Q: A glutamate stands out on the helical face of this target, a bacterial polymerase nucleotidyl transferase domain-containing protein, offering a negative charge to a nanobody binder.

The target sequence is: MDVRTVIDGMNRNLKLRFSDYRGVYFFGSRQRGDFQEDSDYDLVFVFDGKPDWRKEDQIRDIVYQHALEYDVIIDGKYYAQDEIEHYRTPFCEIVYKEGKFYGV

The starting nanobody is: QVQLQESGGGLVQPGGSLRLSCAASGSIADIFYVGWYRQPPGKQREWVATIYRSGVKNYADSVKGRFAISRDNAKNTVYLQMNDLKPEDTAVYYCNAQAGFVDSWGQGTQVTVSS

Computed backbone of the complex, before any changes:
């Protein structure tokens, strides 16, 4: 399945539900093209502020329903835009530098 | 393509109940989820509830315990049962369906809660 197709569906839903949603970074083996067919889609969902646990549960439900609908496996993480752009962790630096961003 | 038609809006007293209907036609087999949104006077549209093809239901915190979303597959209709209505529930209510990666919207139905 085309990655843009998978991401566009989630972006539409997340944008409608959360006014502070900014988009998603796609990275990892599927982005690089060195994946096996059952590999995860590695995605980092970006918000103005880091979602609290209640909001994160709602986001996870949306992502899970989308993964189920399109028969894909999504490994999703949730970050504030500032955390990614200022390299709060080594992981954030990898995502920012190597990921492809799909904005809303 | 999916076409949506809302019905069931009206004027109701606080504490009252209404049931909204969202009838779907067209390419309905493609519908992944149906959602209810509302736009209060002078405010931005806000999410109310969603029902997925799987049958999973989600609700906004402001309506949990008062509103119930349901689906009748034989009639291709999604319902929003609204109980214990309050003046802040006053809004135009819209149903929304995602089919494939295209959103469809109804025209909306007015709900007014006033004493």
């Amino acid at each position: 399945m085309d990655v843009r197709t998978v991401i566009d569906g989630m972006n539409r839903n997340l944008k409608l539900r959360f006014s502070d949603y900014r988009g998603v970074y796609f990275f990892g083996s599927r982005q690089r093209g060195d994946f096996q067919e059952d590999s995860d889609y590695d995605l980092v969902f970006v918000f103005d502020g880091k979602p609290d646990w209640r909001k994160e549960d709602q986001i996870r439900d949306i992502v899970y329903q989308h993964a189920l609908e399109y028969d894909v496996i999504i490994d999703g993480k949730y970050y504030a835009q500032d955390e990614i752009e200022h390299y709060r962790t080594p992981f954030c630096e990898i995502v920012y530098k190597e990921g492809k961003f799909y904005g809303v | 393509q999916v076409q949506l038609q809302e019905s069931g809006g009206g004027l109701v007293q606080p504490g009252g109940s209404l049931r909204l209907s969202c009838a779907a036609s067209g390419s309905i087999a493609d519908i992944f989820y149906v959602g209810w949104y509302r736009q209060p006077p002078g405010k931005q549209r806000e999410w109310v509830a969603t029902i997925y093809r799987s049958g999973v239901k989600n609700y906004a915190d402001s309506v949990k315990g008062r509103f119930a979303i349901s689906r009748d597959n034989a009639k291709n209709t999604v319902y929003l049962q609204m109980n214990d209505l309050k003046p802040e529930d006053t809004a135009v209510y819209y149903c929304n369906a995602q089919a494939g990666f295209v959103d469809s919207w109804g025209q909306g139905t007015q709900v007014t809660v006033s004493s």

How do they meet?

A: Every structure and binding effect here is a prediction, not an experimental finding. Numbering is sequential along each chain, not by an antibody scheme. That glutamate, target E69, forms a salt bridge with binder R53. Binder F32, Y52, S54 and V56 gather around target Q65, while binder Y33 lies against target N13. Binder F101 reaches target T5, R12 and Y70, and framework aromatics cover target L16 and R17.

Q: Is Y52R, in the binder's CDR2, a stronger or weaker binder than the start?

A: Weaker, by prediction. The tyrosine rests against target Q65, whereas the arginine design has no reliable placement. A flexible, charged chain may be a poor substitute for a ring, particularly near target R17.

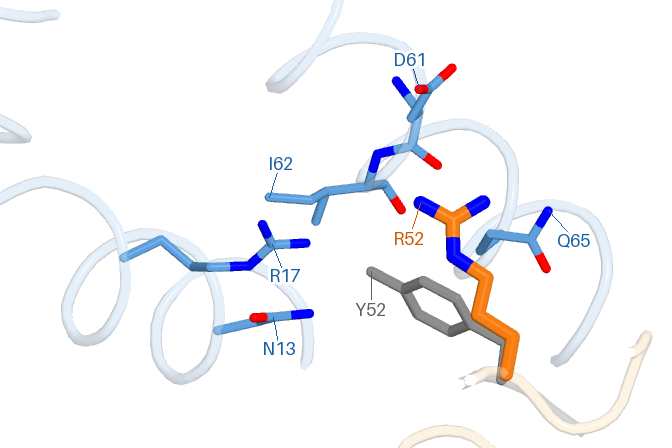
Y52R laid onto the earlier pose, with the old side chain gray, the new one orange, and target residues including N13, R17 and Q65 blue. The close-ups each come from a single predicted structure, whose polar contacts are dashed; a bond that most other predictions lack is treated as absent in the text.

Q: What is the binding consequence of V56L, also in CDR2?

A: Enhanced binding is predicted, making this the running best. Valine touches target Q65; the longer leucine keeps that contact and reaches target D61, probably covering more of the helix. Binder N58 also gains a hydrogen bond to target D61.

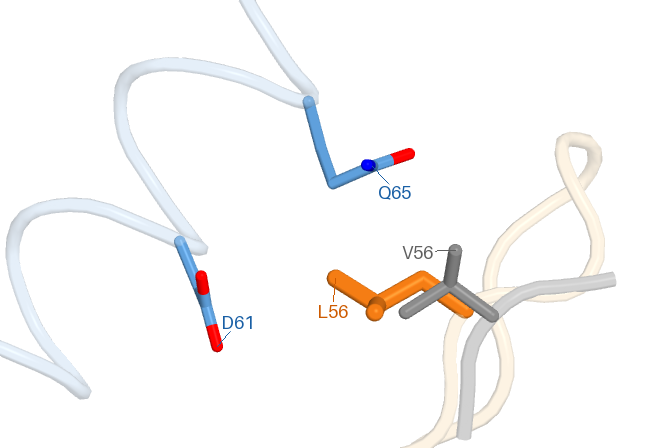
V56L beside target D61 and Q65.

Q: Does Y33F, in CDR1, hurt or help?

A: It hurts predicted binding greatly. The tyrosine packs against target N13, and without its hydroxyl no dependable pose emerges. The polar tip may matter, though the contacts do not show how.

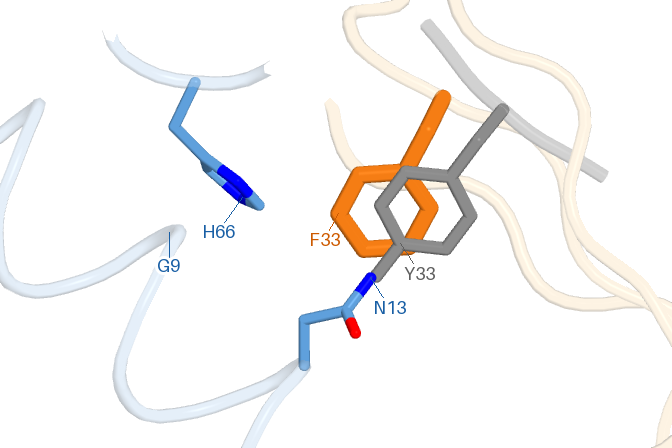
Y33F with target G9, N13 and H66.

Q: Is binding increased, decreased or unchanged by D103E in CDR3?

A: Sharply decreased, in the model. The aspartate only grazes target R12 and L16, yet lengthening it by one carbon leaves the binder's position uncertain. Such light contacts do not explain the loss.

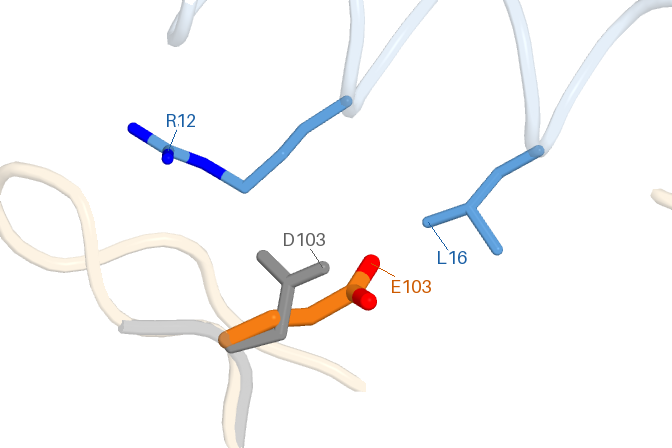
D103E laid onto the earlier pose near target R12 and L16.

Q: Is F32L, in CDR1, an improvement or a regression?

A: A large predicted regression. The phenylalanine lies across target Q65, H66 and E69, and the leucine design finds no convincing fit. Hydrophobicity without a broad, flat ring seems insufficient.

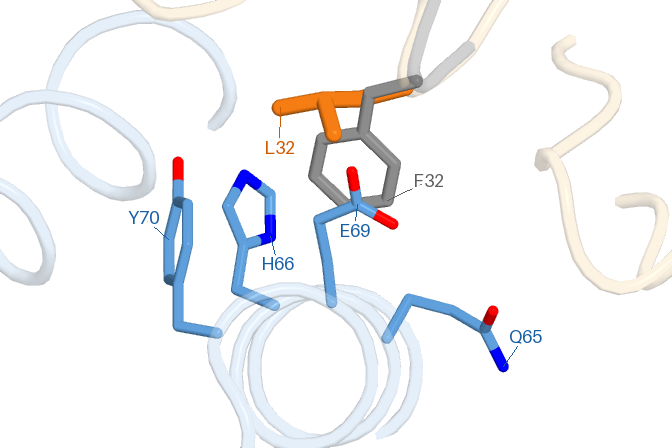
F32L laid onto the earlier pose by target Q65, H66, E69 and Y70.

Q: Does Y52F make a stronger or weaker binder?

A: Much weaker, as computed. In the running best, binder Y52 hydrogen-bonds to target N13 and R17 besides touching Q65. Phenylalanine lacks the hydroxyl for those bonds, which may be why this design cannot be placed reliably.

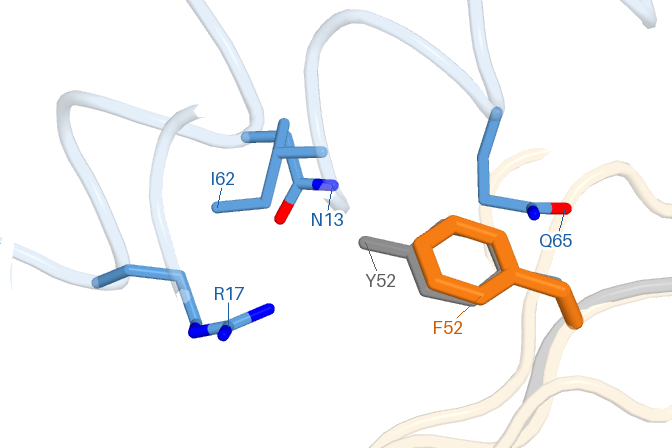
Y52F laid onto the earlier pose near target N13, R17 and Q65.

Q: What does F101I, in CDR3, mean for binding?

A: Predicted binding is essentially unaltered, so the running best stays. Isoleucine gives up the packing against target T5, and binder Y52 loses its bond to target R17. The backbone hydrogen bond to target R12 survives, which may explain the tolerance.

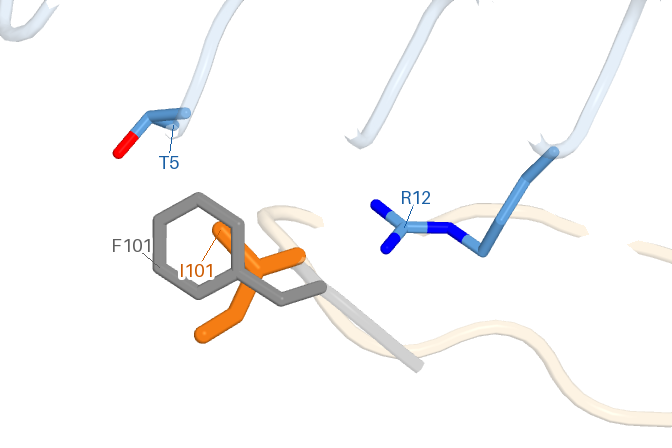
F101I with target T5 and R12.

Q: Does Y52H hurt or help?

A: It hurts badly, by prediction, leaving no trustworthy pose. Histidine is aromatic and polar but shorter, so it probably cannot match tyrosine's reach to target N13 and R17 while resting on Q65.

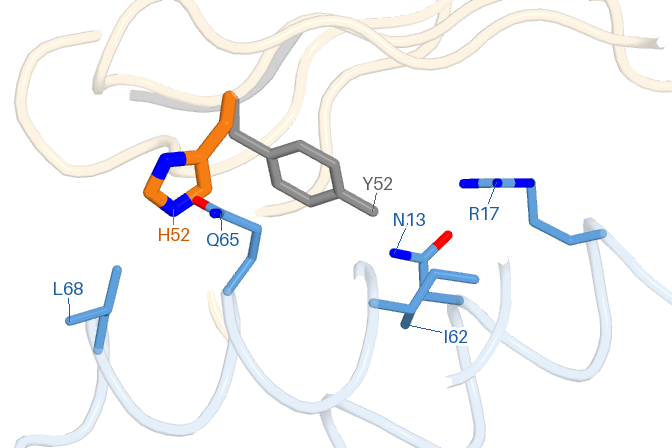
Y52H laid onto the earlier pose near target N13, R17 and Q65.

Q: How would you classify the effect of R53H, in CDR2?

A: Predicted binding is greatly decreased. Arginine's long, positive side chain pairs with target E69. Histidine is short and mostly neutral, and its design has no settled placement, plausibly for want of that salt bridge.

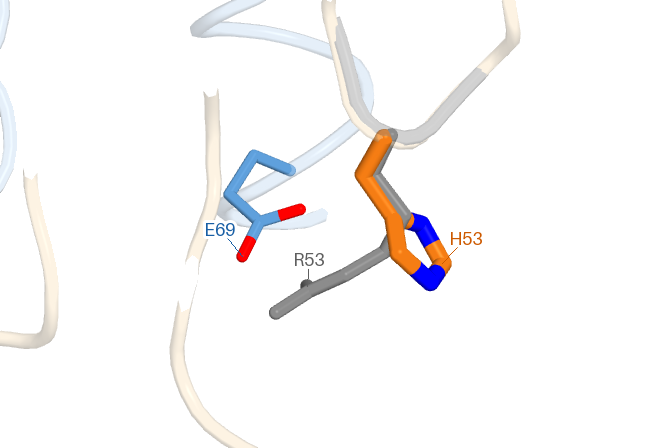
R53H laid onto the earlier pose beside target E69.

Q: Is T50I, in CDR2, an improvement or a regression?

A: A regression, as modelled. Threonine just brushes target R17, and isoleucine only skims N13 and R17. Binder F101 gains contact with target M1, and binder D103 a salt bridge to target R12. However, binder Y33 leaves target N13 and binder N58 loses its bond to target D61, suggesting that the added bulk shifts the fit.

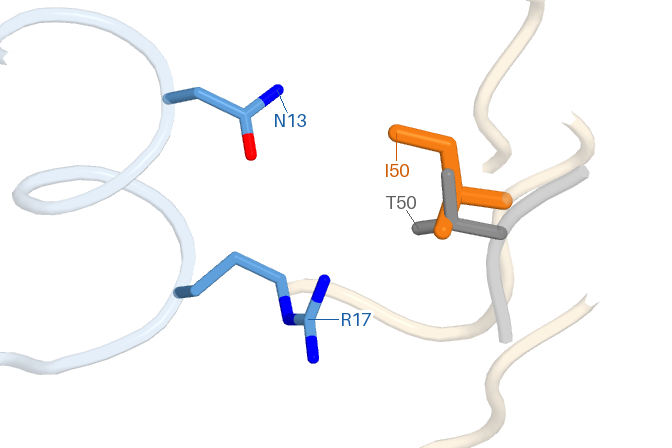
T50I with target N13 and R17.

Q: Is F32K stronger or weaker than the running best?

A: Far weaker in the prediction, with no clear binding arrangement. Lysine could in principle pair with target E69, but its charge apparently cannot replace a ring spread over target Q65, H66 and E69.

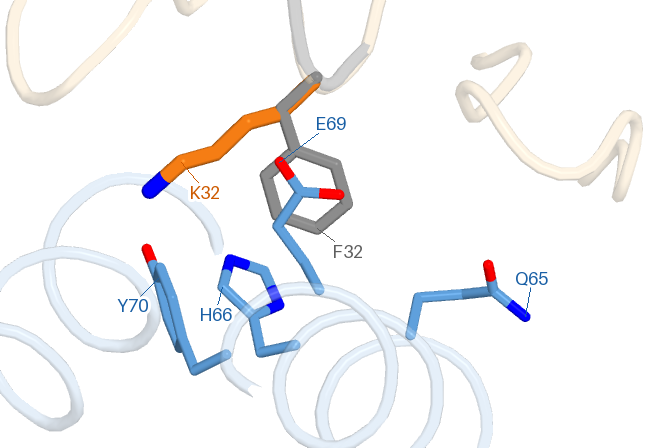
F32K laid onto the earlier pose by target Q65, H66, E69 and Y70.

Q: Summarise the consequence of N58Q in the binder's CDR2.

A: Greatly enhanced predicted binding, so it joins V56L in the running best. The longer amide trades a hydrogen bond to target D61 for one to target R17, perhaps reaching a better-placed partner. Binder F101 also gains target M1. The advance comes even though binder Y52 loses its bond to target R17 and binder K64 approaches the like-charged target R54.

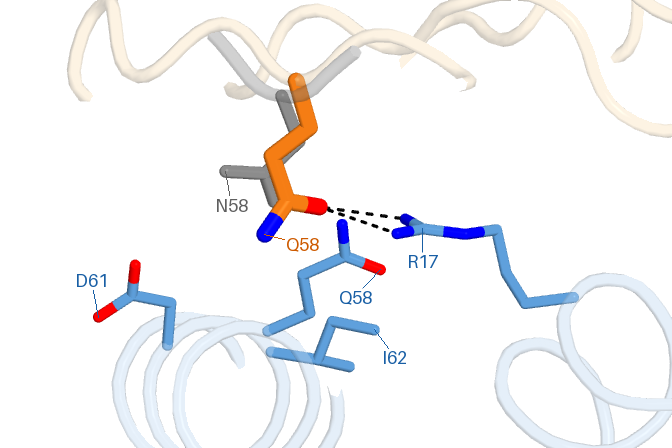
Binder N58Q among target R17, Q58, D61 and I62.

Q: On this new background, does Y33F hurt or help?

A: It hurts modelled binding. Both rings pack against target N13, so the contacts leave the difference unexplained, although the comparison again points to a role for the hydroxyl.

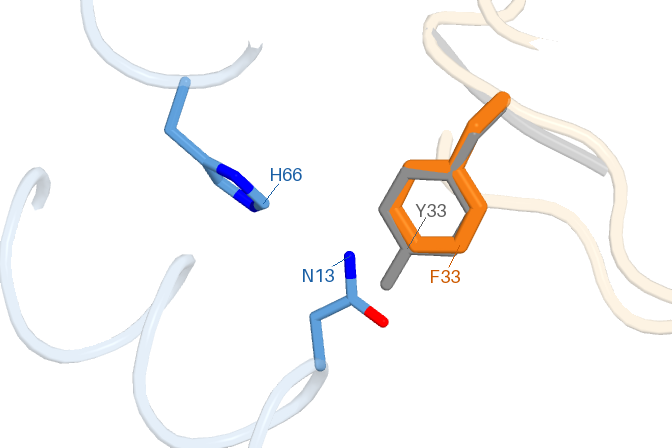
Y33F beside target N13 and H66.

Q: Does F32H increase binding, decrease it or leave it unchanged?

A: A steep decrease is predicted. Phenylalanine now spans target Q65, H66, E69 and Y70, while the histidine design cannot be positioned with confidence. A smaller, more polar ring seems to suit this patch poorly.

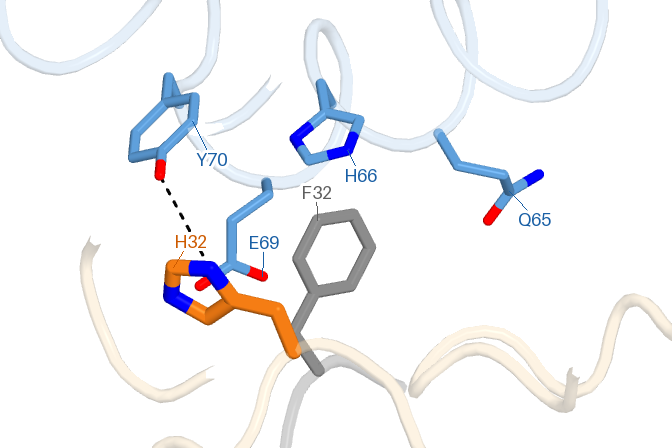
F32H with target Q65, H66, E69 and Y70.

Q: Is F101L an improvement or a regression?

A: Neither; it is predicted to perform on par and is not kept. Leucine loses target M1 and Y70 but retains T5 and the backbone bond to R12. As with isoleucine, an aliphatic side chain appears adequate here.

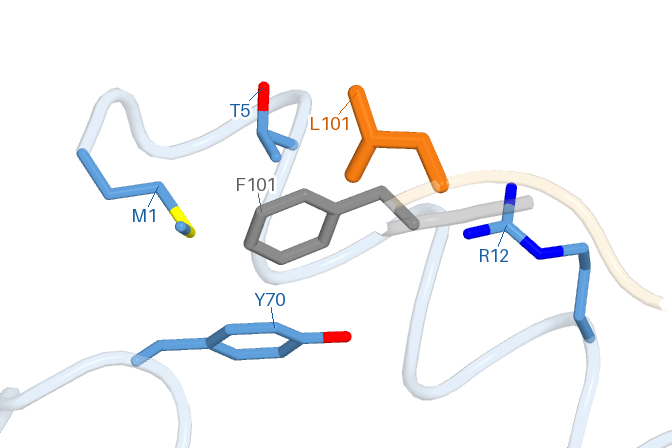
F101L with target M1, T5, R12 and Y70.

Q: Does Y33Q give a stronger or weaker binder?

A: A much weaker one, by prediction. Glutamine replaces ring packing on target N13 with a hydrogen bond, while binder Y52 loses its own bond to that residue. Binder K64 also moves clear of target R54, but neither this relief nor the new bond appears to compensate.

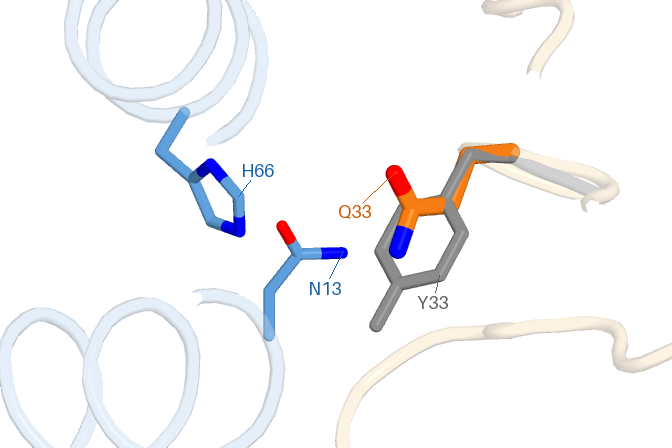
Y33Q beside target N13 and H66.

Q: What is the consequence of F32L on the current running best?

A: Severely reduced binding, as computed. Leucine touches target H66 and E69 but misses Q65 and Y70, which phenylalanine also covers. This supports the inference that the ring's breadth matters.

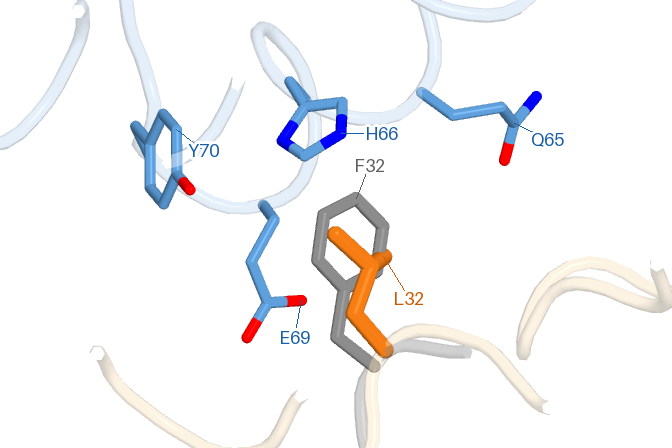
F32L with target Q65, H66, E69 and Y70.

Q: Does Q98F, in CDR3, hurt or help?

A: It helps predicted binding and is carried forward with V56L and N58Q. Glutamine's hydrogen bond to target Y70 gives way to packing on target G9 and R12, and binder F101 also settles against that glycine. Having no side chain, glycine probably leaves room for a ring to lie close to the helix.

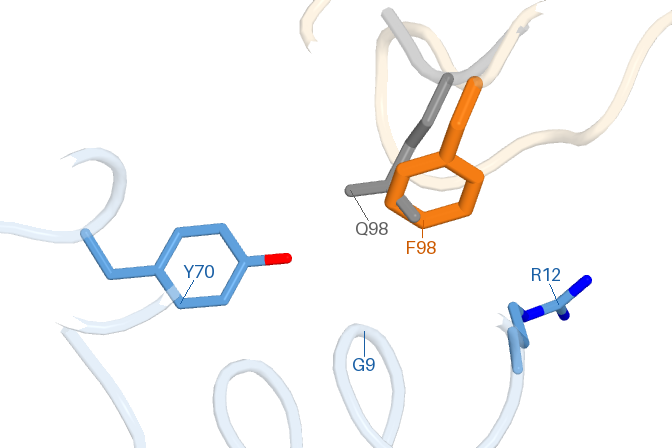
Q98F with target G9, R12 and Y70.

Q: Classify the effect of V102D, also in CDR3.

A: Predicted binding is greatly decreased. Neither side chain contacts the target consistently. Binder D103 gains a salt bridge with target R12, but binder W47 and Y59 lose target Q58, and binder F101 loses target M1. The effect looks indirect, perhaps because the added charge reshapes the loop.

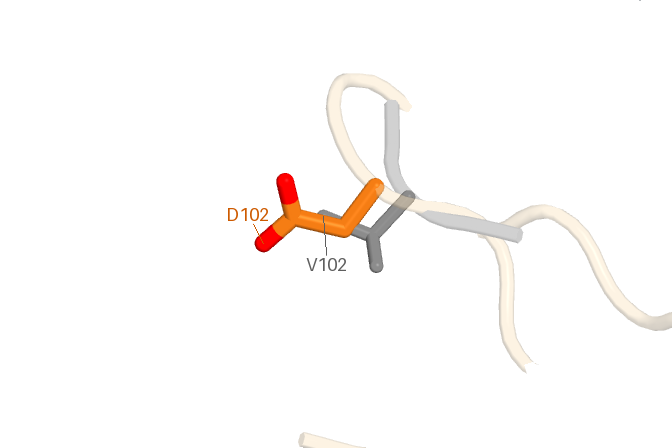
V102D, with no target residue close enough to be drawn.

Q: Which design is best overall?

A: The one combining V56L, N58Q and Q98F. It is predicted to bind far better than the start, with a confidently modelled interface.

Its sequence is: QVQLQESGGGLVQPGGSLRLSCAASGSIADIFYVGWYRQPPGKQREWVATIYRSGLKQYADSVKGRFAISRDNAKNTVYLQMNDLKPEDTAVYYCNAFAGFVDSWGQGTQVTVSS

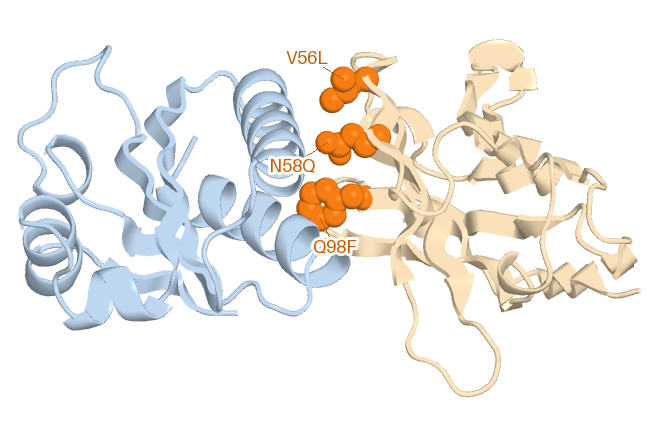
The final complex, with the target pale blue, the binder pale orange, and the side chains from V56L, N58Q and Q98F as orange spheres.

Q: What does this target want from a binder?

A: The predictions favor aromatic rings against its helices: binder F32 across target Q65, H66 and E69, binder F98 over target G9 and R12, and binder Y33 and Y52, hydroxyls included, at target N13. Framework Y37, W47 and W105 cover target L16 and R17, though their importance is untested.

They also favor reach in CDR2: positive R53 for target E69, hydrophobic L56 for target D61 and Q65, and the amide of binder Q58 for target R17 and the backbone of target Q58. Binder position 101 is more forgiving, accepting phenylalanine, leucine or isoleucine.

On the binder, the predictions argue against replacing the rings at 32, 33 and 52, and against histidine at 53, isoleucine at 50, aspartate at 102 or glutamate at 103. A new hydrogen bond or salt bridge does not ensure a predicted gain when established contacts are lost with it.